# Reading substitutions in a minibinder against an XRE family regulator

The target is an XRE family transcriptional regulator from Fibrobacter, possibly a single domain of it: MYYEPLLLHEAVRLLLISIRQKRRHTQHSLSLESGISRQFISQMECGMKLPSIVTLSQLSLALKTNMSTLVVELDRIYQHLFRQRQARQDDNTEDYSARNAADTRTPSLEYIRRARGLDKP

The starting binder has 71 residues: SMEEYFEESKKILAKAVREAIKKGLPFNEINNIAQKIIEKLIKEAKKKGYDPDKVNDALAREYIKILKKQN

A model of the two together, with the target as the first chain:
Amino acid sequence: MYYEPLLLHEAVRLLLISIRQKRRHTQHSLSLESGISRQFISQMECGMKLPSIVTLSQLSLALKTNMSTLVVELDRIYQHLFRQRQARQDDNTEDYSARNAADTRTPSLEYIRRARGLDKP
Amino acid sequence: SMEEYFEESKKILAKAVREAIKKGLPFNEINNIAQKIIEKLIKEAKKKGYDPDKVNDALAREYIKILKKQN
Repeated sequence: MYYEPLLLHEAVRLLLISIRQKRRHTQHSLSLESGISRQFISQMECGMKLPSIVTLSQLSLALKTNMSTLVVELDRIYQHLFRQRQARQDDNTEDYSARNAADTRTPSLEYIRRARGLDKP
Repeated sequence: SMEEYFEESKKILAKAVREAIKKGLPFNEINNIAQKIIEKLIKEAKKKGYDPDKVNDALAREYIKILKKQN
């Protein structure tokens, strides 16, 4: 199975924002800790760039986690984005009642919000 | 001013990205085109004394906005 590049870029963006903020890093402090340029971190968080394996290892070390943990979370976010796009495609080809059934996606959205750390409540 | 530079830079980026989308180029090609344009605009911004981080952030954000409107 191929990961679609557009969705993969978005998944990397959401993952990095969430775990960086959860670890209380700014882009600048993460840059200093990881050795990755602040510009590159910003570009990943805007969906432009993907990390190499080496970059992932640098990120995991700086964020006090494992590469395996990052990859698992990345895949979970990717799968949520893929299902979310499929629901939009189905909504465009089905009547309004099918859209109401798609509201059961809420647990997936809660997962994404928790993984992103952006809700900071 | 930096605000005028942002707006003109966004127009340059948007034109190139939209043309690449219209041509049906794959995402990776469109992304490579956008990255090269942004790198050039950041280098020009630095020469003019503008903050390259703010220019980078504004242009990268504009890029993903354009892509999301097409899907």

The binder uses its second and third helices. Helix 2 meets the target's helical P5, L6 and H9 and a loop carrying M48 and K49. Helix 3 runs along the target helix bearing R38, Q39, S42, Q43 and C46, and also reaches M48.

All structures here are computed, and each substitution's effect is inferred from the predicted interface rather than measured. Every design is made from, and compared with, the best so far, called the incumbent. Substitutions always refer to binder residues.

## Around target P5, R38 and M48

The first design makes N28->W in helix 2, where the asparagine rests against target P5. It is expected to be a weaker binder. No reliable pose emerges, so the idea that tryptophan is too bulky here remains a guess.

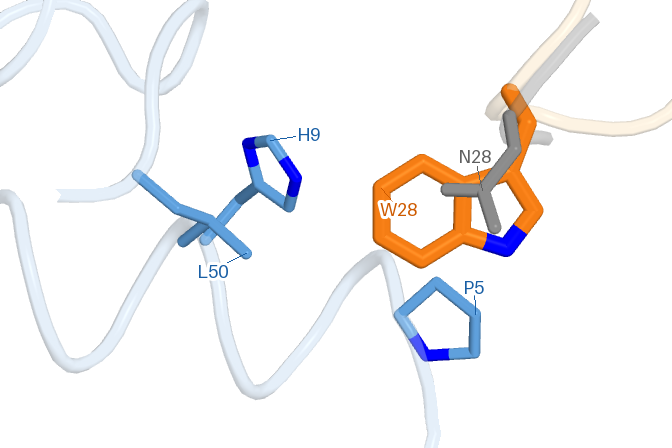
N28->W, with the old side chain in gray, the new one in orange, and target P5, H9 and L50 in blue. The close-ups each come from a single predicted structure, whose polar contacts are dashed; the discussion ignores those that don't recur across predictions.

In helix 3, D53->W replaces an aspartate that only grazes target R38. The prediction is a much weaker binder. Its placement is uncertain, but trading a negative charge near arginine for a large ring plausibly costs both attraction and fit.

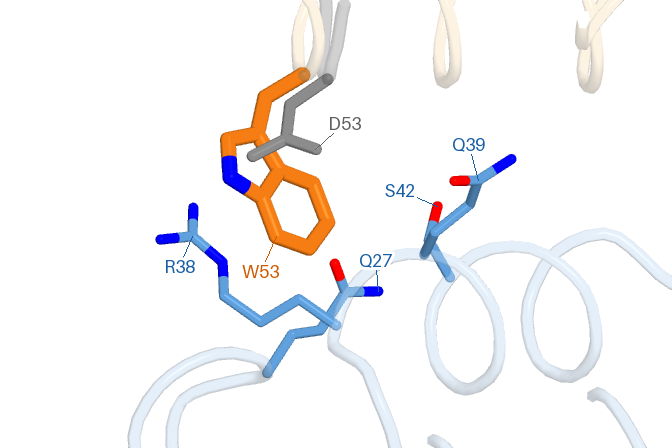
D53->W with target Q27, R38, Q39 and S42.

F27->I changes the helix 2 ring that lies against target P5, L6 and H9. A much weaker binder is expected, with no dependable pose. A compact, branched side chain probably cannot cover the surface that phenylalanine spans.

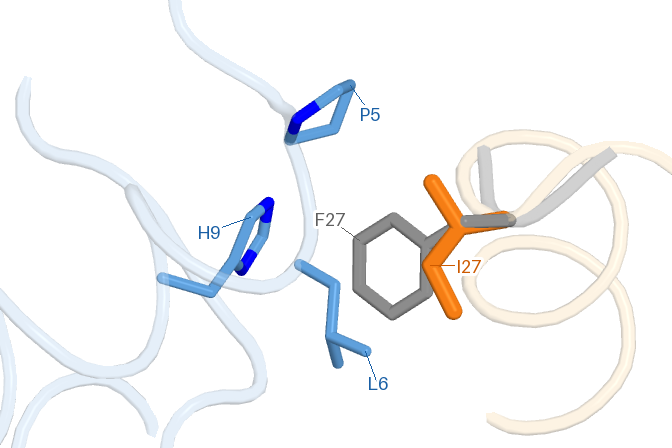
F27->I, laid onto the incumbent's pose, with target P5, L6 and H9.

Binder Y63 presses on target M48 from helix 3. With Y63->Q, the design is expected to bind much more weakly. The new contacts cannot be assigned, though aromatic rings pack well with methionine and glutamine is likely a poor replacement.

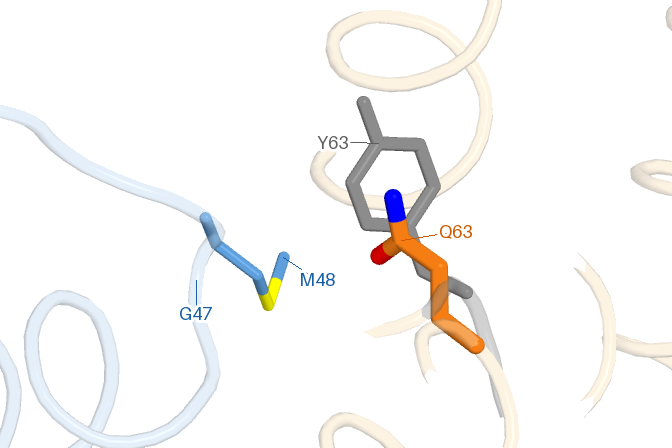
Y63->Q beside target G47 and M48.

## The binder's tail and the middle of helix 2

N71->L alters the binder's last residue, a loop position with no consistent target contact. This design is expected to be a much stronger binder and becomes the incumbent. The leucine settles against target L6 and E10, while its backbone hydrogen-bonds to target R88. A nonpolar side chain seems to anchor a previously loose end.

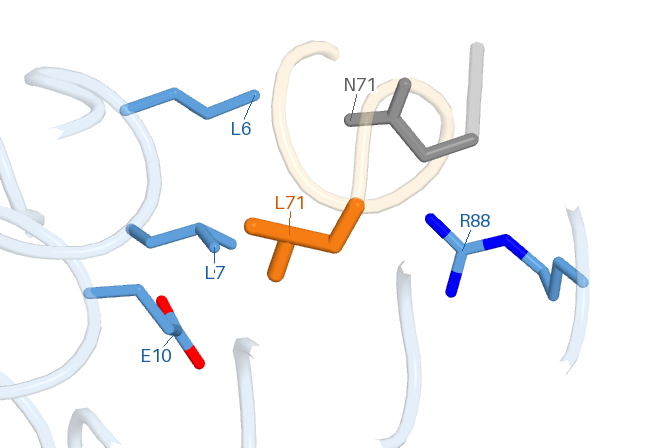
N71->L, with the old binder laid onto the new pose, near target L6, L7, E10 and R88.

With L71 carried forward, A34->I enlarges a helix 2 alanine that just brushes target M48. Predicted binding is much weaker. The isoleucine finds no lasting target contact; elsewhere, binder D53 gains packing on target R38 and binder I64 loses its packing on target R13. These distant changes suggest that the added bulk shifts how the helices sit.

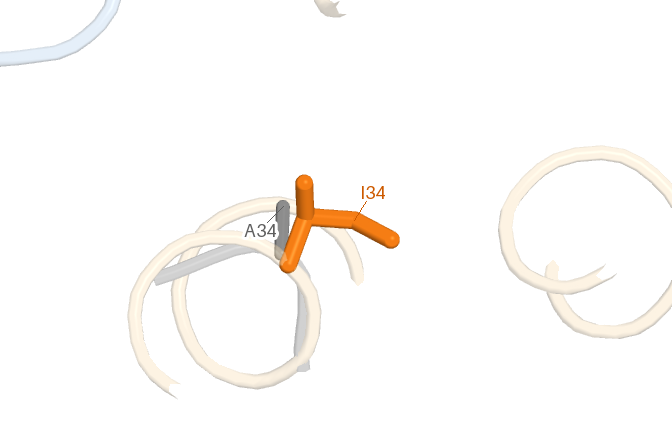
A34->I, with the old binder laid onto the new pose and no target residue close enough to draw.

L71->V shortens the leucine that touches target L6 and E10 and bonds through its backbone to target R88. The result is expected to be a much weaker binder. Valine keeps only the L6 contact, which suggests that the position needs reach as well as nonpolar character.

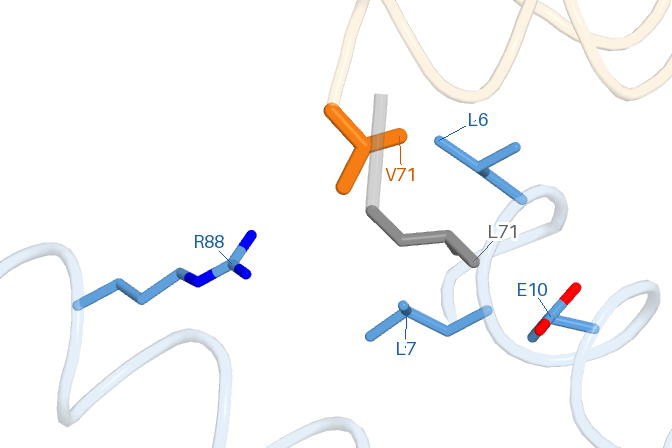
L71->V with target L6, L7, E10 and R88.

## The target's M48 loop and neighboring helices

Binder Q35, in helix 2, hydrogen-bonds to the backbone of target M48 and lies along M48 and K49. Q35->N is expected to give a much weaker binder. Asparagine only skims those residues, and binder N56 also loses a hydrogen bond to target S42. The same amide, on a chain one carbon shorter, apparently cannot reach the loop backbone.

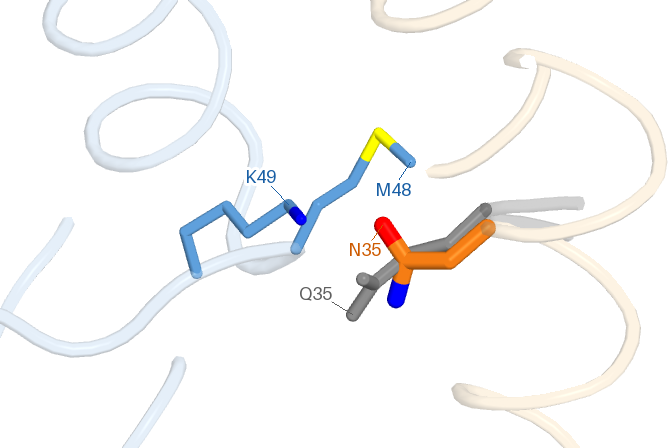
Q35->N beside target M48 and K49.

N56->V removes a helix 3 amide that hydrogen-bonds to target S42 and Q43. Expected binding is about the same, and the incumbent stays. Valine leans on target Q39 instead, so either packing compensates or these hydrogen bonds contribute little overall.

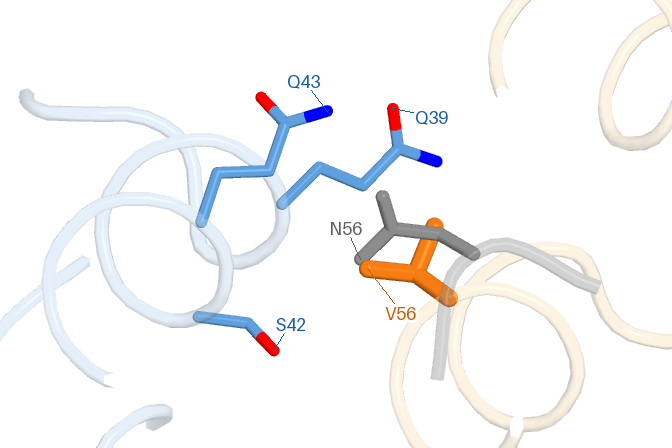
N56->V with target Q39, S42 and Q43.

F27->L returns to the ring covering target P5, L6 and H9. The design is predicted to be a much weaker binder and cannot be placed with confidence. Leucine suits helices better than isoleucine does, so their shared outcome points toward a need for the broad aromatic face.

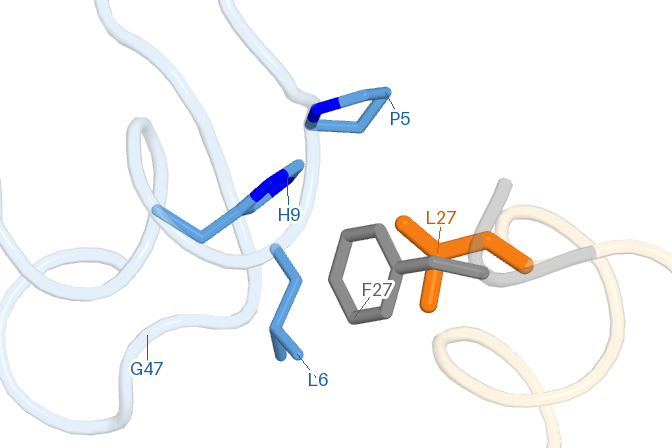
F27->L with target P5, L6, H9 and G47.

Q35->V puts a nonpolar group in place of the glutamine that bonds to the target's M48 backbone and contacts M48 and K49. Much weaker binding is expected. Valine still packs against both residues but cannot form that hydrogen bond. Asparagine also loses it, making the bond a likely key to this position.

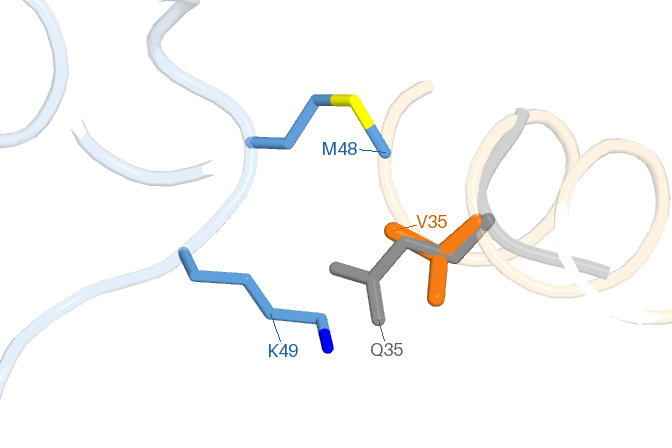
Q35->V beside target M48 and K49.

## From target L6 across to Q39 and M48

At the end of helix 3, Q70->I replaces a glutamine in glancing contact with target L6 and R85. A stronger binder is expected, and the incumbent now carries N71->L + Q70->I. Isoleucine packs against target L6, probably extending the nonpolar patch formed by binder L71.

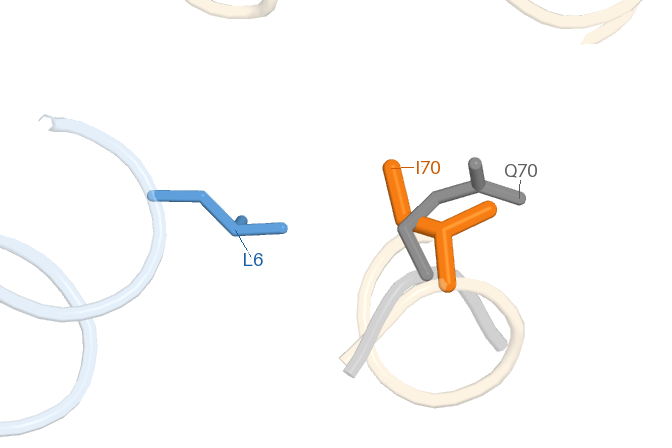
Q70->I beside target L6.

In this incumbent, binder N56 touches target Q39 and hydrogen-bonds to target S42 and Q43. N56->L leaves predicted strength essentially unchanged and is not kept. Leucine rests on Q39 and S42; as with valine, packing seems able to stand in for the polar contacts.

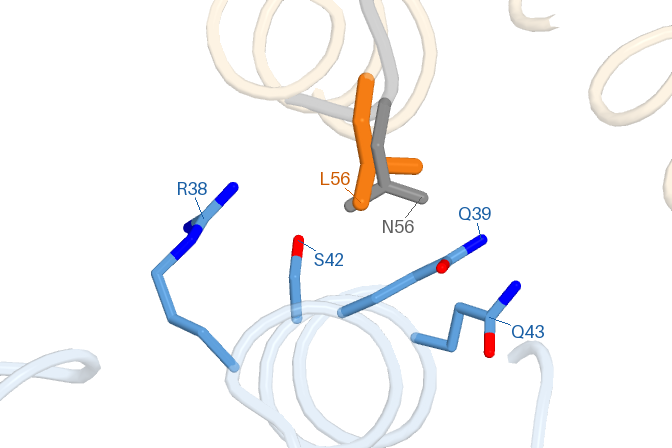
N56->L with target R38, Q39, S42 and Q43.

I38->T changes a helix 2 isoleucine that sits against target M48. This one is expected to be a much weaker binder, and its pose is unresolved. Threonine is smaller and more polar, so it likely leaves the methionine less well enclosed.

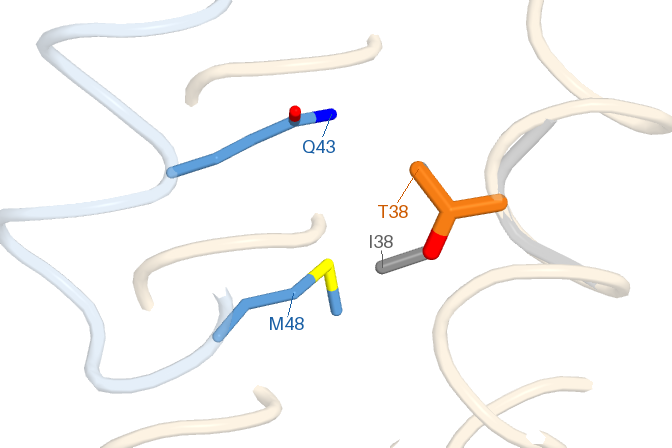
I38->T, laid onto the incumbent's pose, with target Q43 and M48.

## Around target E10, R13 and R88

I64->Y exchanges a helix 3 isoleucine that contacts target R13 and C46. The design is expected to be a stronger binder and takes over as incumbent. Tyrosine keeps both contacts, adds packing on target E10, and hydrogen-bonds to E10 and R13. A ring tipped with a hydroxyl seems well suited to these long, charged side chains. Binder K68 is also no longer close to R13, which may ease repulsion, although binder N56 loses its bond to target S42.

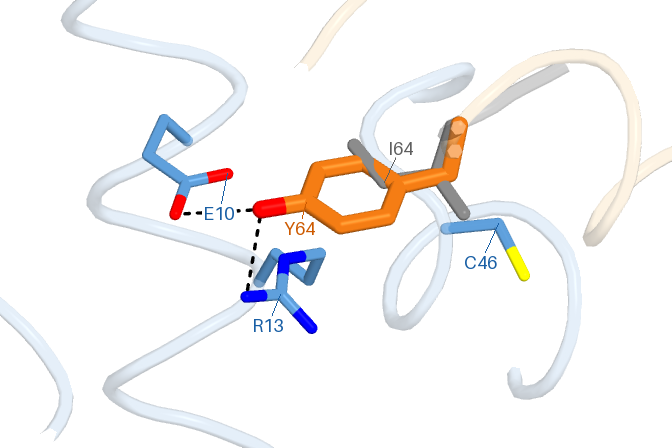
I64->Y with target E10, R13 and C46.

L71->K puts a positive charge where leucine meets target L6 and E10 and makes a backbone bond to target R88. The expectation is a weaker binder, so leucine stays. Lysine loses those contacts and lies near the similarly charged R88. Binder I70 also comes off L6, while binder N56 gains a bond to the backbone of target Q39. Repulsion and lost packing probably outweigh that gain.

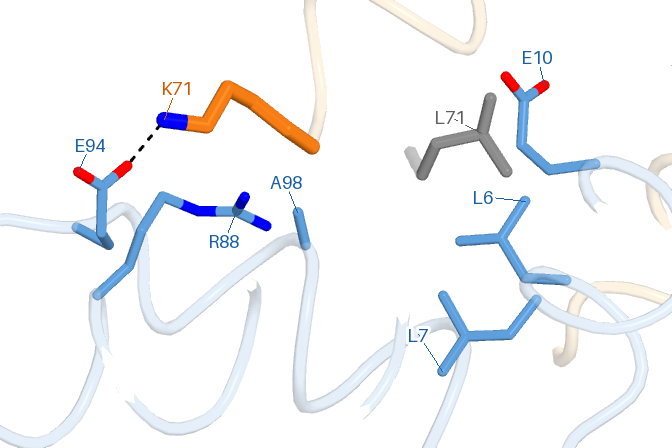
L71->K with target L6, L7, E10, R88, E94 and A98.

## The whole interface

The best design is N71->L + Q70->I + I64->Y, which has a confidently modelled interface and is expected to be a much stronger binder than the start.

Its sequence is: SMEEYFEESKKILAKAVREAIKKGLPFNEINNIAQKIIEKLIKEAKKKGYDPDKVNDALAREYYKILKKIL

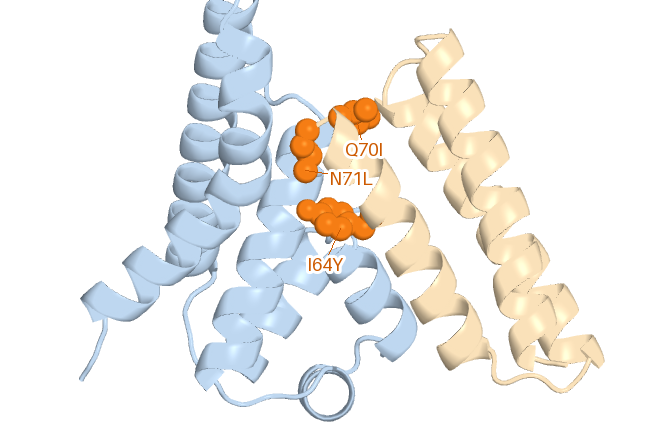
The complex, with the target in pale blue, the binder in pale orange, and substituted binder residues Y64, I70 and L71 as orange spheres.

The predictions favor a binder that surrounds target M48 with a nonpolar I38, an aromatic Y63 and a Q35 long enough to hydrogen-bond to the loop backbone. Along the target helix running from P5 to R13, they favor the ring of binder F27, nonpolar I70 and L71 against target L6, and Y64 bonding to target E10 and R13. Binder D53 and D57 form salt bridges with target R38, though D57 is untested. Binder position 56 is permissive, accepting asparagine, valine or leucine.

The same predictions argue against tryptophan at binder positions 28 and 53, isoleucine's extra bulk at 34, removing the rings at 27 and 63, shortening the side chains at 35, 38 and 71, and placing a positive charge at 71 beside target R88.